Student: The binder covers a mostly helical surface of Ribonuclease VapC from Cyanophyceae, where a hydrophobic patch is bordered by lysines.

The target sequence is: MGYLLDTNMVTAILKENPKVTNQLESLNRQNEEVFISGITYYEIERGLLAVKAVKKLSDFEKFLKKYQILLLDDMAIFQKASEIYADLKQRGLPIQDADIFIAATATIHNLIVVSHDSDLLRIKELQLEDWLQEELN

The starting minibinder, 93 residues long, is: NKLEEFVKAWKENPDKLTLTEIKSMAGDAYAEMIESGDPVLALAFDYDEMNIEQLEVMLEAAEAMLKDHPNNKIVKDMIEDIKRVLAKKRAAQ

A model of the two together, with the target as the first chain:
């Protein structure tokens, strides 16, 4: 089973958050596939460029050498994203387009989305894990 | 703009910034980041490069933002990040 990291999970990796980096290392030892979306690439790259965060841009480049980027290169992804949007709109539960495309990409590729965003729970039948969930007493 | 100004000042002359200046500039940068709604911008802060006293001032500025924005997820996440780095540095003493 493969995994698709959302933007917040990748930022947590770049911050060296052990909750996320430990899980990622465990998946790597199990030979599980880990991906990011082209949407996540864009969101991080544009943010780091806007503030000229040169060190973090270098860290992100190193991260990108390890994990494949899944592009919006299949019309099935756009059709699925449109279905997700329509369902959420009818239910009065809108979420951002970036999250819709990440969810659609994961659905078409049969991947587990890794996210701390509880809004993604609104998407029916999405496979979802949260590596930042609180476990301390 | 305030966030880039902080990043530039920190990068050029970290030793010439007083703790008061760091707190004031951090507060302005945090306010801009919160208004943007883009959590990726928090990556601009290199907390691992800061000493304990500087991190304590950064935390004070972030906690002040939480008082003004008690339900803001960006502020809450940022406070957790600063506390994590503080704990790491205090353990290394």
């Amino acid at each position: 089973m493969g995994y698709l990291l959302d933007t917040n999970m990748v930022t947590a990796i770049l911050k060296e958050n052990p909750k996320v980096t430990n899980q990622l290392e465990s998946l790597n030892r199990q030979n599980e596939e880990v991906f990011i979306s082209g949407i996540t690439y864009y969101e991080i790259e544009r943010g780091l460029l806007a503030v000229k965060a040169v060190k973090k841009l270098s860290d992100f480049e190193k991260f990108l050498k390890k994990y494949q980027i899944l592009l919006l290169d299949d019309m099935a992804i756009f059709q699925k994203a449109s279905e997700i949007y329509a369902d959420l709109k009818q239910r009065g539960l809108p979420i951002q387009d970036a999250d819709i495309f990440i969810a659609a990409t994961a659905t078409i590729h049969n991947l587990i989305v890794v996210s701390h965003d509880s809004d993604l729970l609104r998407i029916k039948e999405l496979q979802l894990e949260d590596w930042l969930q609180e476990e301390l007493n | 703009n305030k966030l880039e100004e902080f990043v530039k000042a920190w990068k050029e002359n970290p030793d010439k910034l007083t703790l008061t200046e760091i707190k004031s500039m951090a507060g302005d940068a945090y306010a801009e980041m919160i208004e943007s709604g883009d959590p990726v911008l928090a990556l601009a802060f290199d907390y691992d490069e800061m000493n304990i006293e500087q991190l304590e001032v950064m935390l004070e500025a972030a906690e002040a933002m939480l008082k003004d924005h008690p339900n803001n997820k960006i502020v809450k996440d940022m406070i957790e990040d600063i506390k994590r780095v503080l704990a790491k540095k205090r353990a290394a003493q």

How do they fit together?

Tutor: The structures and binding effects discussed here are all inferred by computation, not measured. The binder's third helix lies across the patch, with V40 against target I44, L41 against target G47 and A44 against target V51. Binder L43 nestles among target T11, L14, K15, L48 and K56.

From the binder's first helix, L3 meets target V51 and E4 pairs with target K52, while D46, in a binder loop, pairs with target K56. On the fifth helix, D81 forms a salt bridge with target K15, and R84 hydrogen-bonds to that lysine's backbone.

Student: What does E80->D do in the binder's fifth helix?

Tutor: It is predicted to be neutral. E80 sits near target E134, another negative charge, whereas the shorter aspartate has no lasting contact. That repulsion seems to cost little. The starting design remains the current lead.

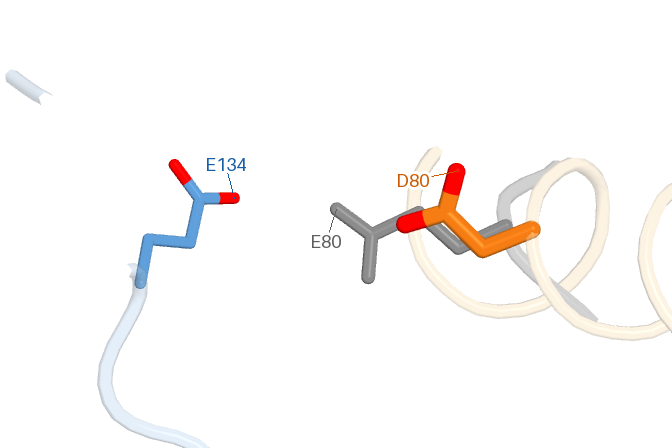
Binder E80->D near target E134, with the old side chain in gray, the new one in orange and the target residue in blue. Dashes in these pictures mark polar contacts in a single prediction; only those that persist from model to model count as bonds in the text.

Student: And F45->Y/D46->E/K88->L?

Tutor: Predicted affinity decreases sharply. In the current lead, loop residue D46 pairs with target K56, which F45 grazes, and K88 on the fifth helix brushes target E16. The variant cannot be placed reliably on the target. A longer acid may disturb the salt bridge, but the three effects cannot be separated.

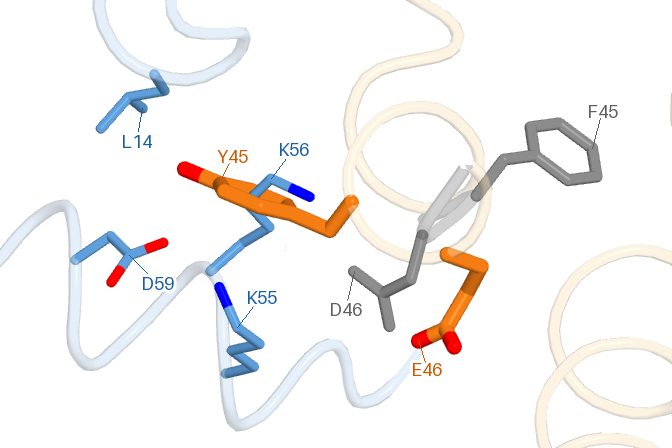
F45->Y/D46->E laid onto the current lead's pose, with target L14, K55, K56 and D59.

Student: What about V40->Q/M50->L/R90->K?

Tutor: This is expected to hurt badly, and no dependable binding arrangement emerges. Of these binder residues, only V40 steadily touches the target, at I44. A polar glutamine on that hydrophobic surface is the natural suspect, though it is not tested alone.

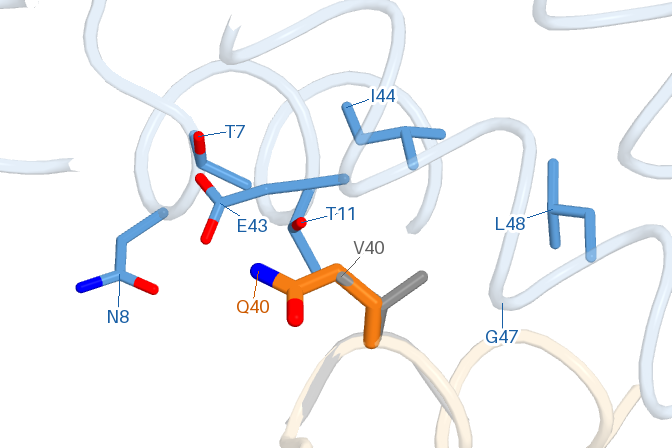
V40->Q with nearby target residues, including I44, G47 and L48.

Student: How does E4->R/E49->L/R84->V fare?

Tutor: It is expected to reduce affinity greatly, leaving the binder's position uncertain. Arginine would put a positive charge where E4 pairs with target K52, and valine cannot reproduce R84's side-chain hydrogen bond to target K15. Either could matter, while binder E49 only skims target K55.

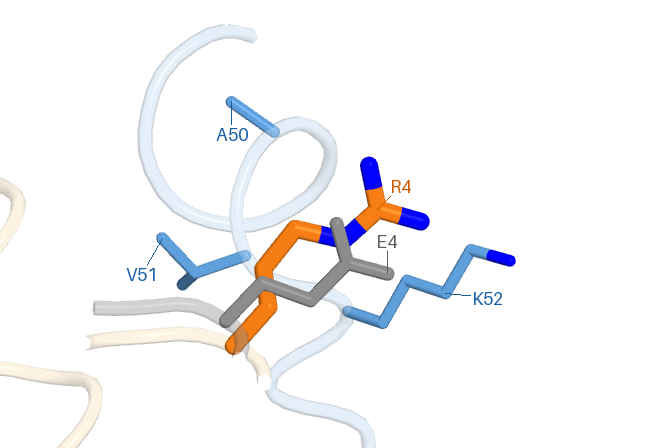
E4->R beside target A50, V51 and K52.

Student: What happens with V7->I/K73->F/R84->K?

Tutor: It is predicted to be strongly deleterious, with no trustworthy model of the complex. Binder V7 and K73 hardly reach the target, but R84 rests on target N17 and P18 besides making its hydrogen bond. Lysine keeps the charge without arginine's flat guanidinium group, which may be part of the problem.

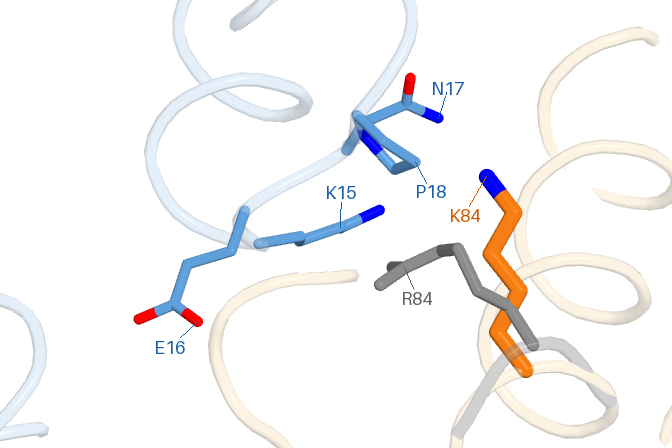
R84->K beside target K15, E16, N17 and P18.

Student: And D81->L by itself?

Tutor: Predicted affinity decreases steeply. Binder D81 lies against target K15 and complements its charge. Leucine offers only nonpolar contact, and the binder no longer docks convincingly. As a lone replacement, this suggests that the salt bridge is an important anchor.

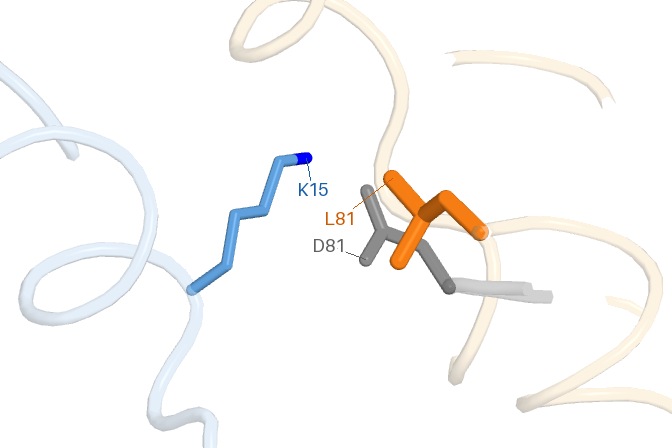
D81->L beside target K15.

Student: What comes of E4->L/K8->E/E49->D?

Tutor: It is expected to enhance affinity, and becomes the current lead. On the first helix, L4 gives up the salt bridge to target K52 but lies against both V51 and K52, while E8, a turn along, takes over the charge pairing. Binder D49 loses a faint contact with target K55. Elsewhere, binder D46's bridge to target K56 disappears, as does binder E80's proximity to target E134. Adding hydrophobic contact while keeping K52 paired plausibly explains the gain, although no replacement is isolated.

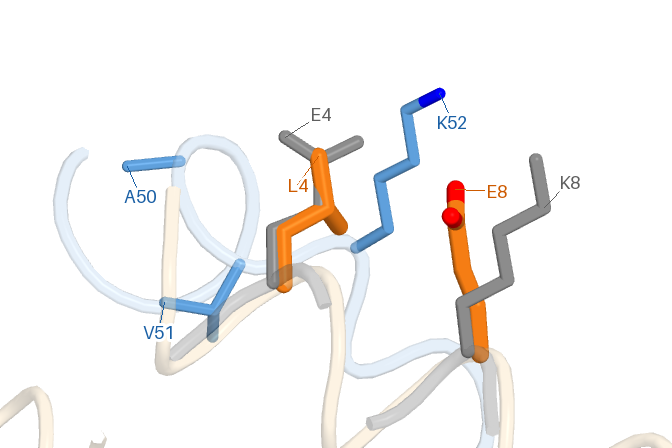
E4->L/K8->E beside target A50, V51 and K52.

Student: From there, what does E8->R/V40->L/D81->E/R84->K do?

Tutor: It is expected to hurt severely, and the new contacts cannot be read with confidence. Arginine reverses the charge facing target K52. The other replacements are conservative, but they reshape side chains that meet target I44, G47 and K15, so any could contribute.

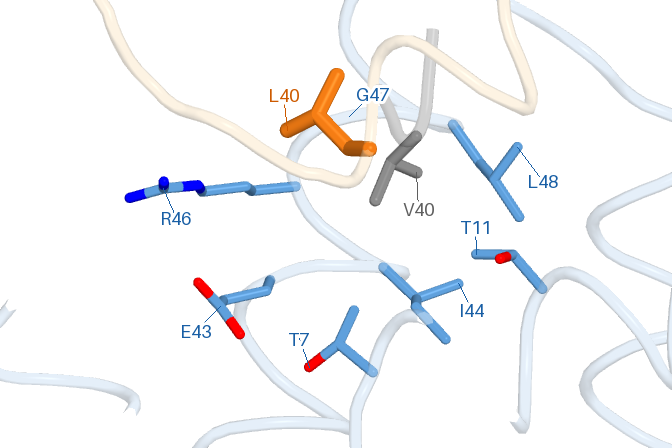
V40->L with surrounding target residues, including I44, G47 and L48.

Student: And E8->V/D38->E/L43->K/R84->P?

Tutor: This is predicted to be highly deleterious, with no settled binding mode. Lysine would put a charge into L43's largely hydrophobic pocket, valine removes the acid paired with target K52, and proline sacrifices R84's hydrogen bond and may distort the helix. Binder D38 only grazes target R46. Blame cannot be apportioned.

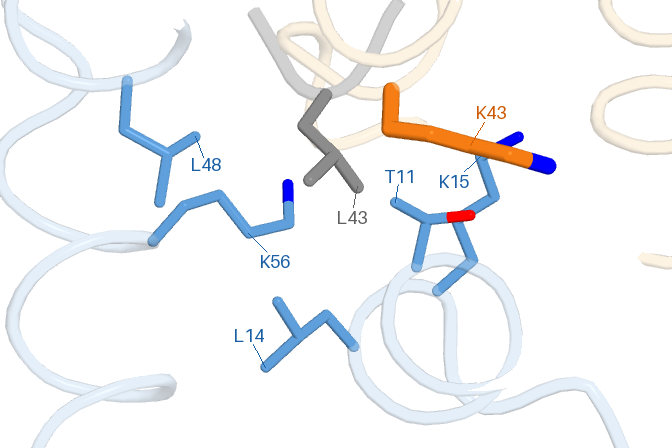
L43->K laid onto the current lead's pose, among target T11, L14, K15, L48 and K56.

Student: What about E80->S?

Tutor: Predicted affinity is essentially unchanged, so the current lead stays. Neither residue holds a contact with the target here. Together with the aspartate variant, this suggests that binder position 80 is tolerant.

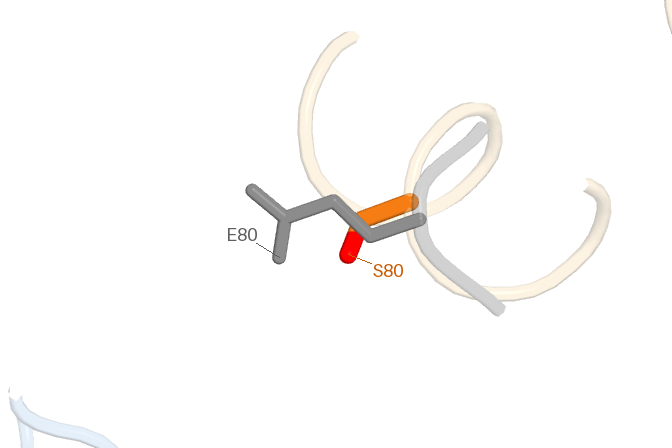
E80->S, with no target residue near enough to draw.

Student: How about M33->I in the second helix?

Tutor: It is expected to help, and is carried forward. Neither methionine nor isoleucine steadily touches the target, but binder F45 gains a backbone hydrogen bond to target K56. Altered packing within the binder might settle that loop, though the contacts do not show how.

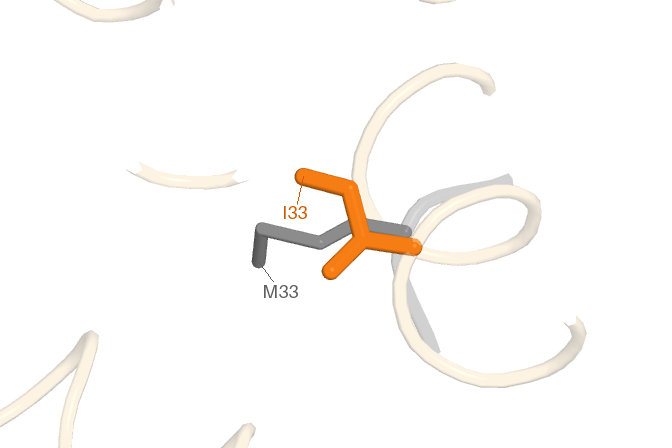
M33->I, with no target residue in drawing range.

Student: And N71->D?

Tutor: It is predicted to be neutral and is not kept. This binder loop position has no persistent target contact as either amide or acid, so the new charge apparently goes unused.

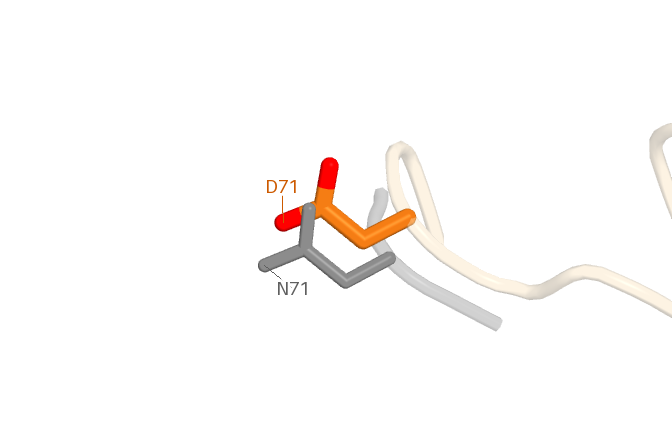
N71->D, with no target residue close enough to show.

Student: What does V7->I/E8->K/A44->L/D49->E do?

Tutor: It is expected to reduce affinity drastically, and the variant finds no reliable placement. Binder K8 would face the like-charged target K52, and leucine may be too bulky where A44 meets target V51. Binder V7 and D49 have little or no target contact, but cannot be ruled out.

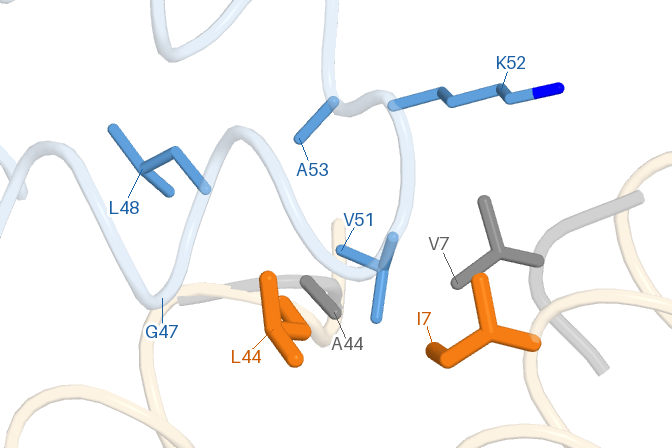
A44->L/V7->I beside target G47, L48, V51, K52 and A53.

Student: What about F45->Y alone?

Tutor: Predicted affinity decreases. The backbone hydrogen bond to target K56 is present with either ring, so the contacts do not explain the cost of the added hydroxyl. This replacement may also have contributed to the earlier loss with F45->Y/D46->E/K88->L.

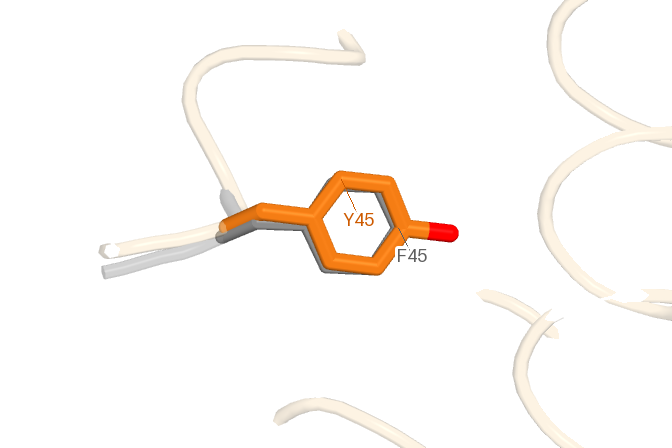
F45->Y, with no target residue near enough to draw.

Student: And V40->Y/L43->I/A44->H/F45->S?

Tutor: That is expected to hurt greatly, with no credible docked structure. It remodels the third helix and adjoining loop at once: larger side chains face target I44 and V51, a differently branched one replaces L43 in its pocket, and F45 loses its ring. Poor shape matching is a reasonable inference.

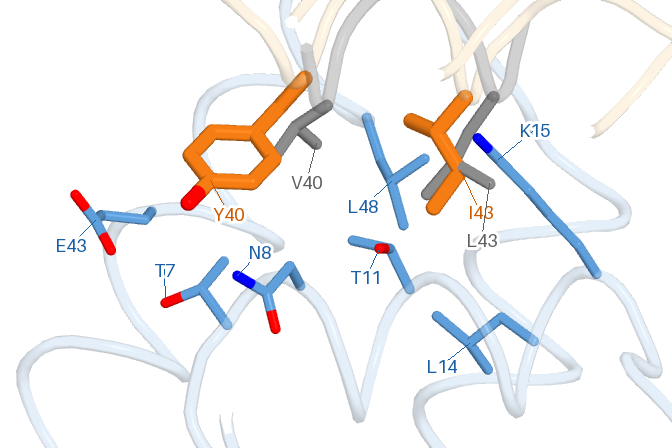
L43->I/V40->Y with target residues including T11, L14, K15 and L48.

Student: How does L3->V/K23->A/G27->Y/V57->A turn out?

Tutor: Predicted affinity increases, making this the current lead. Binder V3 touches target V51 as L3 did. Positions 23 and 27 in the second helix and 57 in the fourth have no stable target contact before or after. Binder D49, however, gains a salt bridge with target K55. The benefit may be indirect, and no single replacement can claim it.

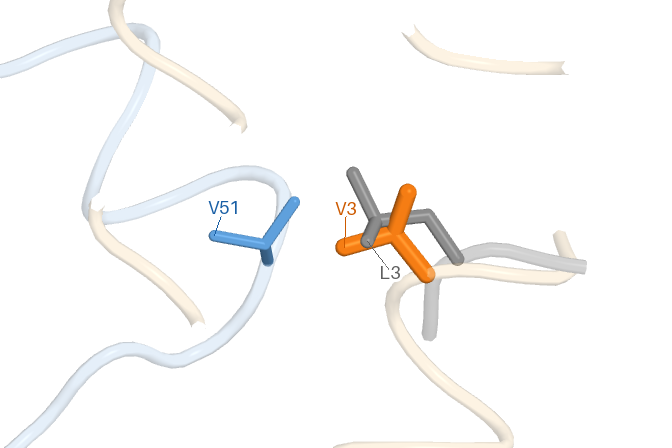
L3->V beside target V51.

Student: Which design is best overall, and what does this target want?

Tutor: That variant is the best, with predicted binding far better than at the start. It carries L3->V/E4->L/K8->E/K23->A/G27->Y/M33->I/E49->D/V57->A.

Its sequence is: NKVLEFVEAWKENPDKLTLTEIASMAYDAYAEIIESGDPVLALAFDYDDMNIEQLEAMLEAAEAMLKDHPNNKIVKDMIEDIKRVLAKKRAAQ

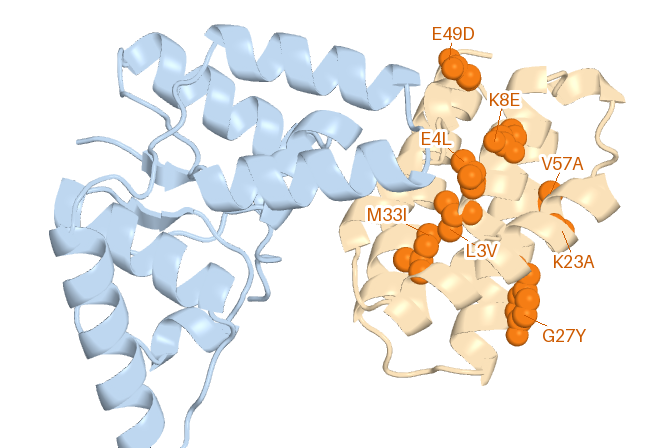
The final complex, with the target pale blue, the binder pale orange and side chains that differ from the start as orange spheres.

The predictions favor a closely fitted hydrophobic center: binder L43 in the pocket around target L14 and L48, binder V40 and L41 over target I44, G47 and V51, and a small A44 beside target V51. Nonpolar residues at binder positions 3 and 4 extend that cover.

Around the center, they favor acids facing the target's lysines: binder E8 with K52, D49 with K55, D81 with K15, and D46 with K56, a bridge present again in the final design. They also favor keeping phenylalanine at binder position 45 and arginine at 84.

Among single replacements, the predictions argue against D81->L and F45->Y. Less certainly, because the evidence comes from combined replacements, they argue against positive charge opposite target K52, and against polar or bulkier side chains in the hydrophobic center.